# Mutating a nanobody against an SH3b domain-containing protein

The target was an SH3b domain-containing protein from Actinomycetes.

Target sequence: MILGGAFLTAPAASAASLPSACNLIVTQTKEASTSVNLRSGPGTSYTSLGILATGVDFTEYCTKDYAWSYGKVTSGANKGKTGWVKYSLLNPVES

Starting nanobody, numbered sequentially along the chain: QVQLQESGGGLVQAGSSLRLACAATGSFFSIYPMGWYRQAPGKQRGMVAIISRGGSTGYADSVKGRFTISRDNAKNTVYLQMNSLKPEDTATYYCHAQELLSGGVVPRARHYWGQGTQVTVSS

Predicted structure:
């Protein structure tokens, strides 16, 4: 009985747990370039879950059309919350 | 490993156009997202435009309809066509490339920046 080849060798959990609105899956660390809303959905009409101060860290999991980033806040007052931030208001973390 | 060189900046009057170019060394850069950021004195760096290898684009709200990003993957070059320039577009413009590194559950990306090219728009 062959047991070793029956399961996936790579984690797929991030893709399976991501909002259907995402159409580009890219995981990376970013930071807020200005004071920016964390929103419940990908648009300015969605409820704000909090405001991220300039420089707050955000792990981006995926995006919608380079317009909205979905991810998790990793610093500051909203640490641990997940939600959507306008893509253009996030800077890549300096190397 | 990777170098980015911007060109095309200058001093122009409001309403003018400029075209920036960013040449990348390295054959693998044709597979990376590339883009433009800008920074005016005393302000945070901010995104202007981004383009994927496949041609999907994103823009800051302040430049939509005026700026167009494009890429020539054979030349590893990205362009920013800037039309209807305004004094508030005055900034140093930086080319950016993003290298996504495979492996693990921890996100890993390497970022490359050019030295910048100055764009000054007088009224």
């Amino acid at each position: 009985m062959i047991l070793g080849g029956a399961f996936l060798t790579a984690p797929a959990a991030s893709a399976a747990s991501l909002p259907s609105a995402c159409n580009l899956i890219v995981t990376q660390t970013k930071e807020a370039s200005t004071s920016v809303n964390l929103r419940s959905g990908p648009g300015t009409s969605y409820t704000s879950l909090g405001i991220l101060a300039t420089g707050v860290d955000f792990t981006e999991y995926c995006t919608k059309d380079y317009a909205w980033s979905y991810g998790k806040v990793t610093s500051g007052a909203n640490k641990g919350k997940t939600g959507w931030v306008k893509y253009s208001l996030l800077n890549p973390v300096e190397s | 490993q990777v170098q980015l060189q911007e060109s095309g900046g200058g001093l122009v009057q409001a309403g003018s156009s400029l075209r920036l170019a960013c040449a990348a060394t390295g054959s693998f850069f044709s597979i990376y997202p590339m883009g433009w950021y800008r920074q005016a004195p005393g302000k945070q760096r901010g995104m202007v435009a981004i383009i994927s290898r496949g041609g999907s684009t994103g823009y800051a709200d302040s430049v939509k309809g005026r700026f167009t990003i494009s890429r020539d993957n054979a030349k590893n070059t990205v362009y920013l066509q800037m039309n209807s320039l305004k004094p508030e577009d005055t900034a140093t413009y930086y080319c950016h490339a993003q290298e996504l590194l495979s492996g693990g559950v921890v996100p890993r990306a390497r970022h490359y920046w050019g030295q910048g090219t100055q764009v000054t728009v007088s009224s």

All structures and changes in binding described here came from computation, not measurement.

## Round 1: T57Y, H96K, P107T

With T57Y in CDR2 and H96K and P107T in CDR3, the nanobody ranked far lower than the starting design. His96 had rested against target Pro92, while Thr57 and Pro107 made only glancing contacts. The variant could not be placed reliably on the target. Burying a charged lysine beside proline may have been costly, but no mutation was tested alone. The starting design remained the current lead.

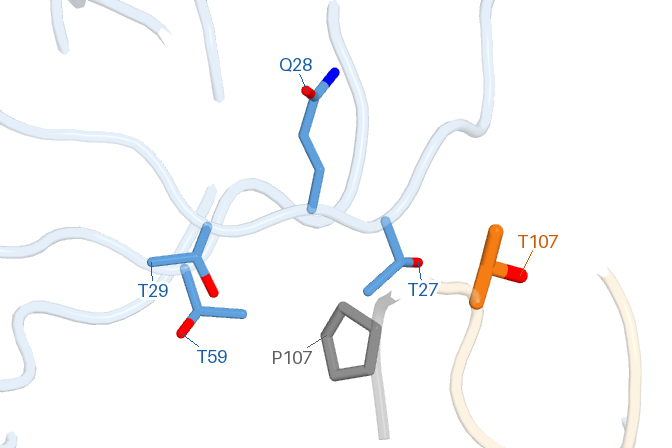
P107T on the earlier pose near target Thr27 and Gln28, with the old side chain gray, the new one orange and target residues blue. Dashes in these pictures mark polar contacts in a single prediction; a bond that most other predictions lack is treated as absent in the text.

## Round 2: S102G, R108Q, H111D

Predicted affinity fell sharply with these three CDR3 mutations, and they were dropped. Ser102 had no lasting contact, Arg108 grazed target Thr27, and His111 lay against target Pro92. No dependable pose emerged. Aspartate would replace a flat ring with a negative charge beside nonpolar proline, a plausible but unproven cause.

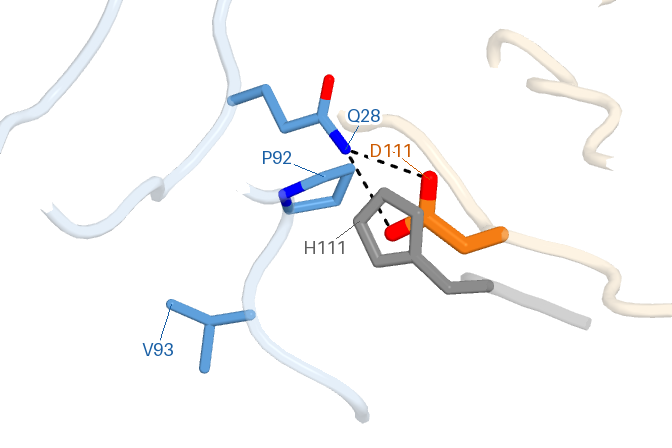
H111D with target Gln28, Pro92 and Val93.

## Round 3: I50L

I50L alone made the modelled interaction much weaker. In CDR2, Ile50 had nestled against target Tyr66 and Tyr87; with leucine, the binding position became uncertain. The two side chains are equally large and similarly hydrophobic but branch at different carbons, which suggests that shape mattered here. Ile50 stayed.

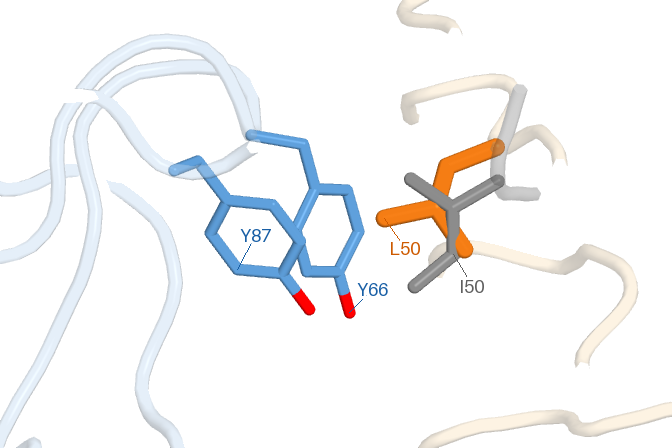
I50L beside target Tyr66 and Tyr87.

## Round 4: P33S, R53S, T57A

Combining P33S in CDR1 with R53S and T57A in CDR2 left the ranking essentially unchanged. Ser33 brushed target Tyr66 as proline had, position 53 stayed clear of the target, and Ala57 gave up faint contacts with target Asp65 and Tyr66. Nanobody His96 also lost touch with target Pro92. These contacts appeared dispensable, but the current lead was retained.

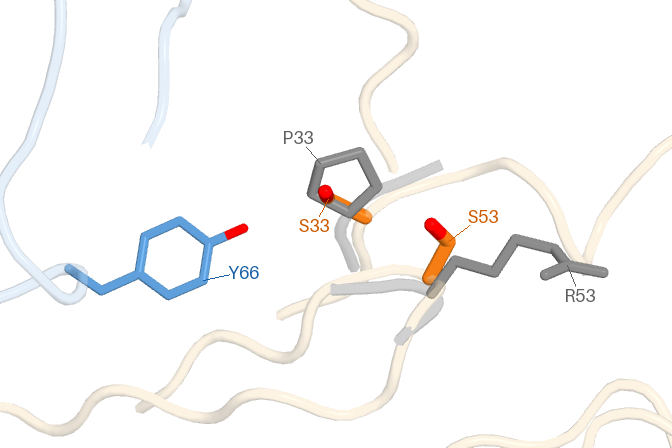
P33S and R53S, shown with target Tyr66.

## Round 5: I50W, P107L, H111I

The modelled interface deteriorated badly under I50W, P107L and H111I, which were discarded. The old residues had met target Tyr66 and Tyr87, Thr27 (lightly), and Pro92, respectively; the variant had no trustworthy pose. Tryptophan may have been too bulky for a site already sensitive to leucine, although the CDR3 mutations could have contributed.

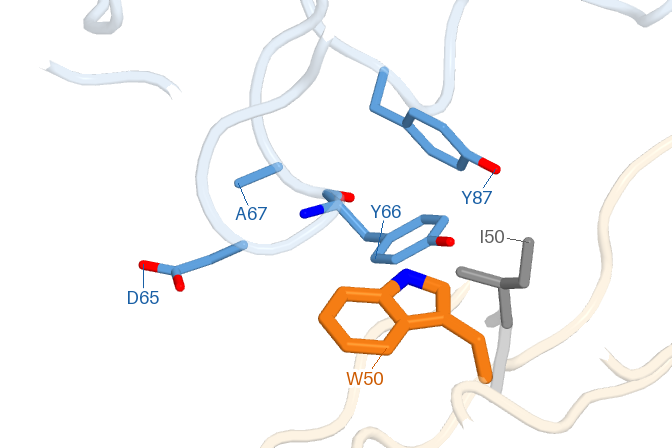
I50W among target Asp65, Tyr66, Ala67 and Tyr87.

## Round 6: I50L, P107V, A109V

This trio ranked far below the current lead and was not kept. Leu50 still lay against both target tyrosines, Val107 skimmed target Ile25 to Thr27, and Val109 met target Gln28 more fully than alanine had. These contacts did not explain the drop, but I50L had been damaging by itself, and the valines evidently did not compensate.

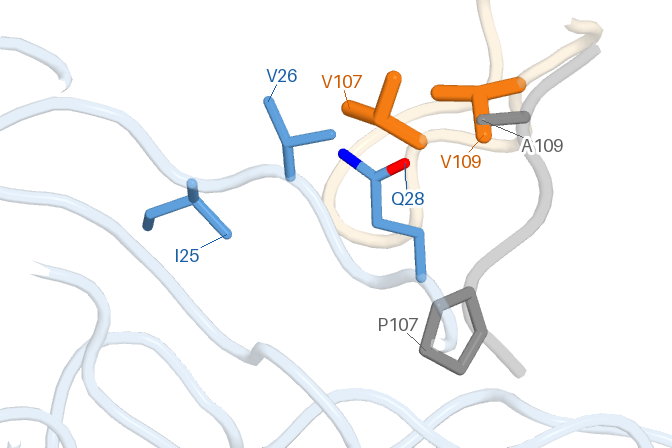
P107V and A109V near target Ile25, Val26 and Gln28, with the old binder laid onto the new pose.

## Round 7: I50L, T57H, R108S

Together, I50L, T57H and R108S were expected to hurt binding severely. Ile50's seat against the target tyrosines and the light contacts of Thr57 and Arg108 gave way to an unresolved binding mode. Since I50L could account for that alone, little was learned about the other two mutations, and none was adopted.

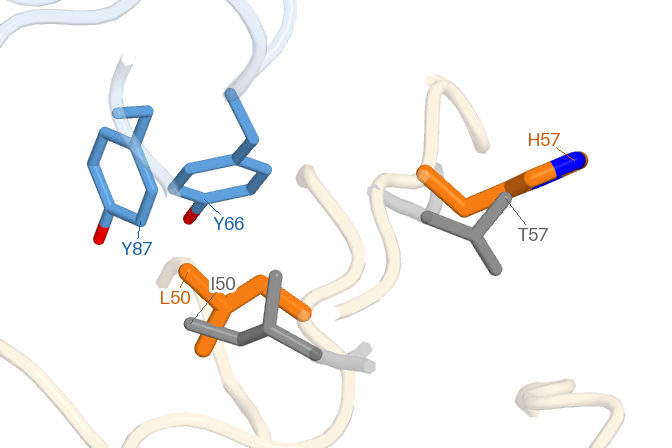
I50L and T57H with target Tyr66 and Tyr87.

## Round 8: P33A, S52N, V106I

With P33A, S52N and V106I, one in each CDR, predicted affinity rose. Ala33 still grazed target Tyr66, and Asn52 leaned on that tyrosine as serine had. Ile106 just reached target Ala12, whereas valine had no consistent contact; nanobody His96 lost its contact with target Pro92.

Asparagine offers a longer polar reach and isoleucine more hydrophobic surface, so either might have helped, but the credit could not be divided. This variant became the current lead.

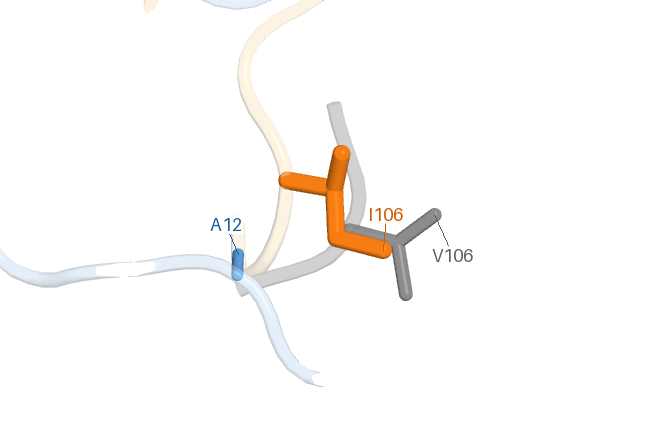
V106I near target Ala12.

## Round 9: S56K, T57K, L100R

S56K and T57K in CDR2, with L100R in CDR3, greatly weakened the modelled interaction and were rejected. The nanobody adopted a different pose. Position 56 moved from target Tyr66 to Ser20, and Lys57 brushed target Asn23 and Asp65. Leu100 had rested on target Val26, whereas Arg100 hydrogen-bonded to the backbone of target Ala16 and lay along Leu18 and Ile25. Three long, positive side chains may have suited the original site poorly.

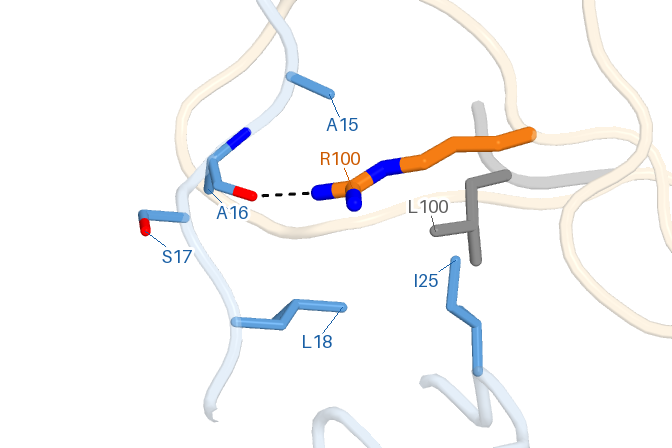
L100R near target Ala16, Leu18 and Ile25, with the old binder laid onto the new pose.

## Round 10: I50L, N52L, R108K

A far lower ranking followed I50L, N52L and R108K, so the current lead stood. All three positions kept their partners, and nanobody Gln98 even gained a hydrogen bond to target Tyr87. The contacts therefore offered no explanation. I50L was again a likely contributor, leaving the effect of a nonpolar residue at position 52 unsettled.

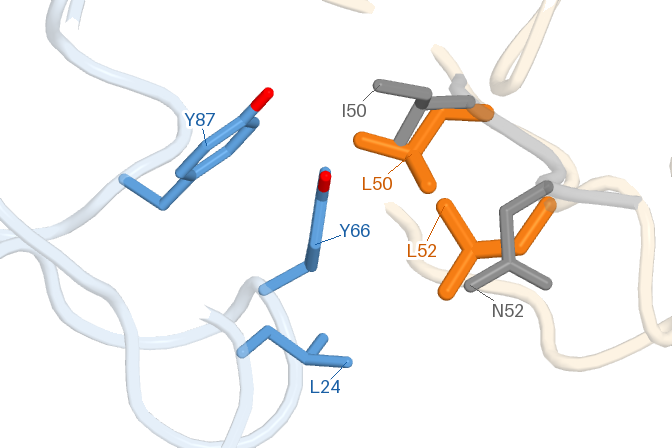
I50L and N52L with target Leu24, Tyr66 and Tyr87.

## Round 11: S56T

The modelled interface improved with S56T alone. In CDR2, Ser56 had contacted target Tyr66, and threonine reached both Asp65 and Tyr66. CDR3 gained contacts too: His96 returned to target Pro92, Arg108 settled against target Thr27, and Ala109 formed a backbone-to-backbone hydrogen bond with Thr27.

Threonine keeps serine's hydroxyl and adds a methyl group. That small addition may have filled space beside the tyrosine and seated the whole nanobody more snugly. S56T joined the current lead.

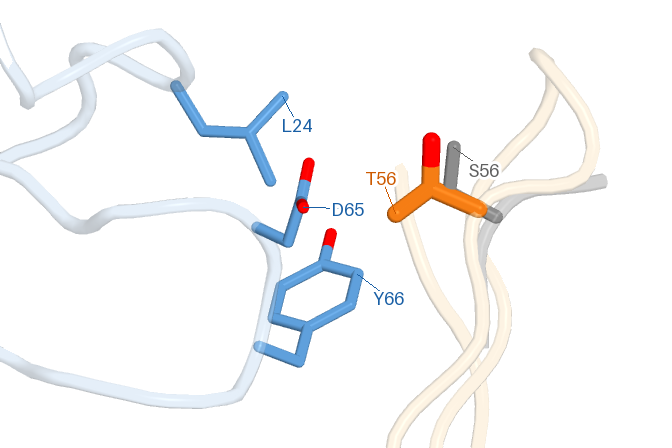
S56T with target Leu24, Asp65 and Tyr66.

## Round 12: Y32E, Y59W, A109H

Predicted affinity fell with Y32E, Y59W and A109H, and they were set aside. Tyr32 in CDR1 had covered target Val26, while glutamate made no lasting contact. Trp59 in CDR2 only grazed target Ser88, like the tyrosine before it.

His109 turned to target Val26, losing alanine's backbone bond to Thr27 and its contact with Gln28. Nanobody Gln98, Leu100 and Ile106 also lost contacts with target Gln28, Val26 and Ile25, respectively. Losing the aromatic ring at position 32 and crowding CDR3 were both plausible causes.

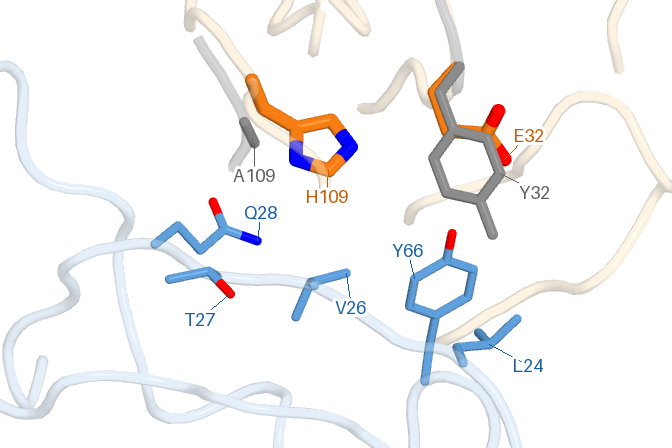
A109H and Y32E with target Leu24, Val26, Thr27, Gln28 and Tyr66.

## Round 13: R108A

R108A made no appreciable difference to predicted affinity. Arginine had lain against target Thr27, whereas alanine only brushed Val26 and Thr27. The long, charged side chain apparently contributed little overall, despite being at the interface. The current lead kept Arg108.

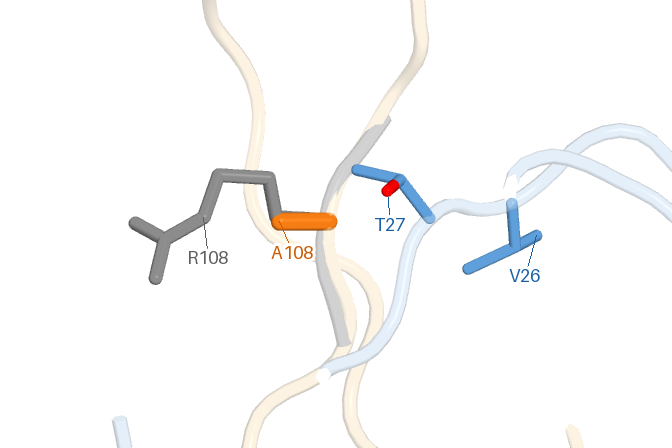
R108A beside target Val26 and Thr27.

## Round 14: G58R

On its own, G58R ranked far lower and was abandoned. Gly58 in CDR2 had sat at the edge of target Tyr66, and with arginine there the complex could not be modelled convincingly. Glycine may have left room for close approach or allowed a backbone shape that other residues disfavor. Even a faint contact could thus mark a sensitive position.

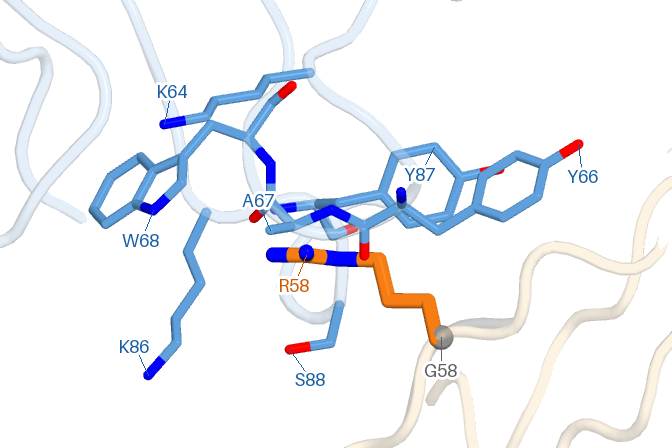
G58R laid onto the earlier pose near target Lys64, Tyr66, Lys86 and Tyr87.

## Round 15: N52Y, T57A, G58K

The modelled interaction became far weaker with N52Y, T57A and G58K, and the current lead was unchanged. Asn52 now both touched and hydrogen-bonded to target Tyr66, which Thr57 and Gly58 skirted. The variant had no credible pose. T57A had been tolerated in round 4, so added bulk at position 52 or 58 seemed the likelier cause.

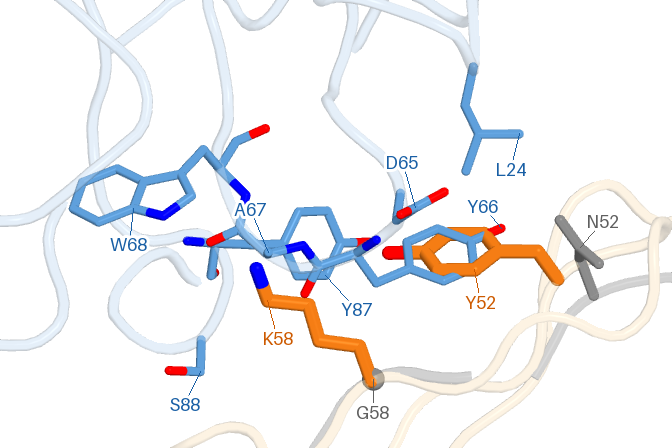
N52Y and G58K laid onto the earlier pose near target Asp65, Tyr66 and Tyr87.

## Round 16: T56S, G58L, L100V

Under T56S, G58L and L100V, the modelled interface deteriorated sharply, leaving no reliable pose; none was kept. The mutations undid round 11, shortened the leucine that met target Val26, and again replaced the glycine beside target Tyr66. Leucine is uncharged, so the result was consistent with a limit on size or backbone shape at position 58, without isolating it.

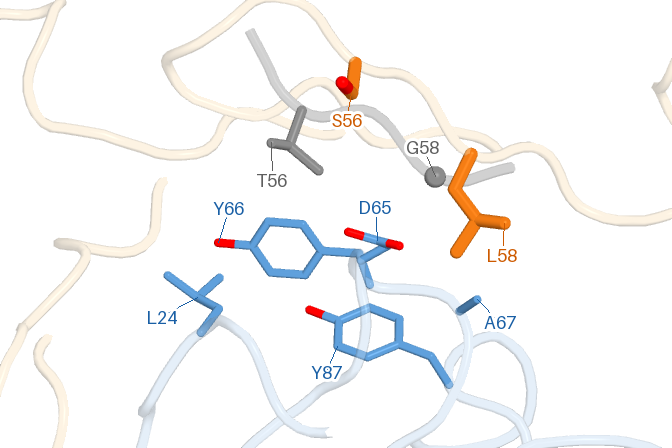
T56S and G58L with target Leu24, Asp65, Tyr66 and Tyr87.

## Round 17: T56E

T56E was expected to hurt binding. Threonine had fitted against target Asp65 and Tyr66, whereas glutamate only skimmed Tyr66. A new contact between nanobody Tyr32 and target Leu24 did not make up the difference. Glutamate's negative charge may have been repelled by Asp65, and its longer chain may have fitted less well. Thr56 stayed.

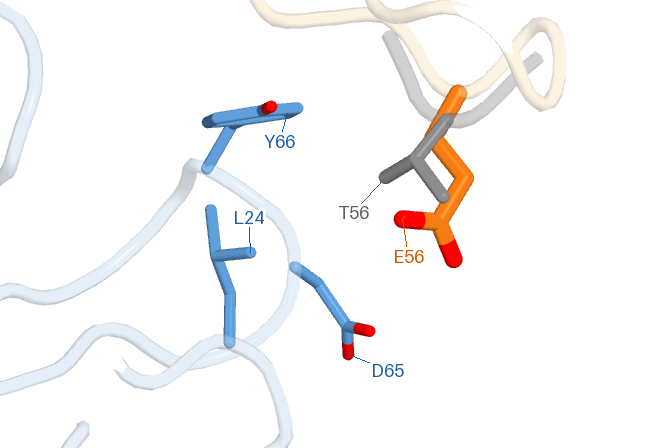
T56E with target Leu24, Asp65 and Tyr66.

## Round 18: A109Y

With A109Y, the nanobody ranked lower than the current lead. Like histidine in round 12, tyrosine met target Val26 and gave up the backbone bond to Thr27 and the contact with Gln28. Nanobody Leu100 lost target Val26, and Ile106 lost Ile25 and Thr27, although framework Asp61 gained packing against target Lys86. A ring at position 109 probably pushed CDR3 out of alignment with the target strand, and alanine was retained.

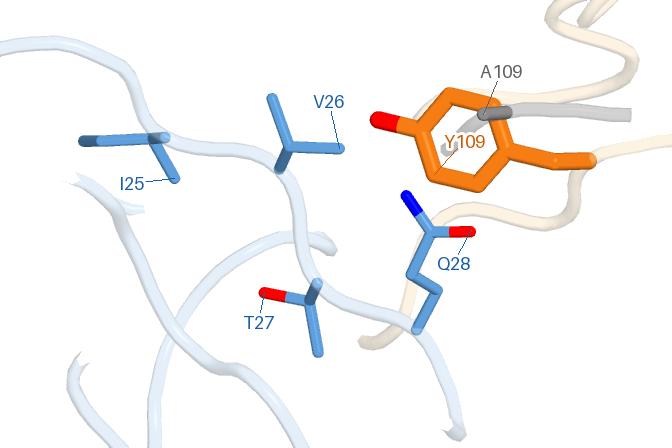
A109Y beside target Ile25, Val26, Thr27 and Gln28.

## Round 19: I50T

Predicted affinity fell steeply with I50T, which was not adopted. Isoleucine had sat against target Tyr66 and Tyr87, while the threonine variant could not be positioned with any certainty. Threonine branches at the same carbon but is smaller and polar. Together with I50L, this suggested that the site needed both isoleucine's shape and its hydrophobic bulk.

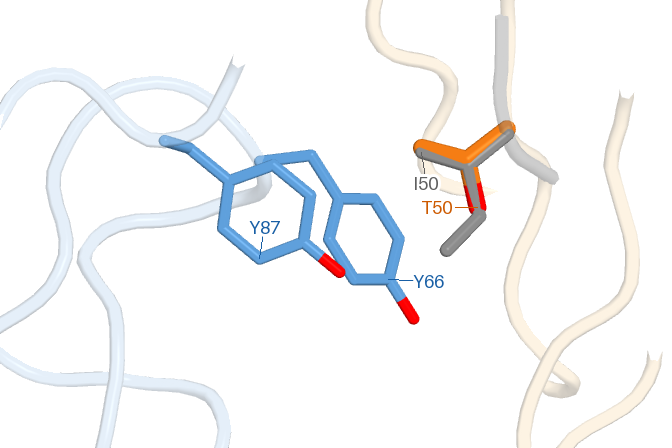
I50T laid onto the earlier pose beside target Tyr66 and Tyr87.

## The resulting design

The best design came from round 11 and carried P33A, S52N, S56T and V106I. It ranked far higher than the starting nanobody, and its interface was predicted with confidence.

Final sequence: QVQLQESGGGLVQAGSSLRLACAATGSFFSIYAMGWYRQAPGKQRGMVAIINRGGTTGYADSVKGRFTISRDNAKNTVYLQMNSLKPEDTATYYCHAQELLSGGVIPRARHYWGQGTQVTVSS

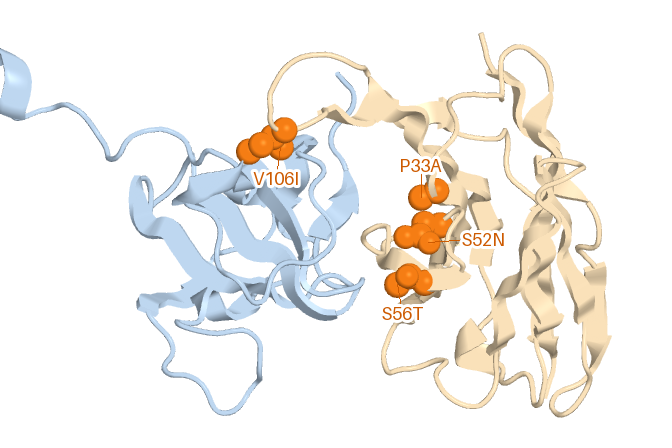
The whole final complex, with the target pale blue, the binder pale orange and side chains that differ from the start as orange spheres.

## What the predictions favor against this target

Around target Tyr66 and Tyr87, the predictions favored a closely fitting CDR2: hydrophobic Ile50 against both rings, Asn52 hydrogen-bonding to Tyr66, small, neutral Thr56 beside Asp65, and glycine at position 58. Asn52's benefit was never isolated.

Along target Ile25 to Gln28, they favored a CDR3 lying close enough for Pro107 and Ala109 to form backbone hydrogen bonds with Thr27, with a small side chain at position 109. Nanobody Tyr32, Leu100 and Ile106 supplied hydrophobic contact with target Val26, while Gln98 and His111 hydrogen-bonded to target Gln28.

Target Pro92 was surrounded by the rings of nanobody Tyr37, His96, His111 and Trp113. The framework also contributed Met47 against target Tyr87 and Ser88, a salt bridge from Asp61 to target Lys86, and hydrogen bonds from Arg45 and Trp113 to target Asn91 and Glu94, respectively. These framework positions were never mutated, so their importance remained untested.

The predictions argued against replacing Ile50, even with leucine, and against a large residue at position 58, glutamate at 56 or a ring at 109. Position 108 tolerated alanine, and positions 33, 53 and 57 tolerated small residues when changed together.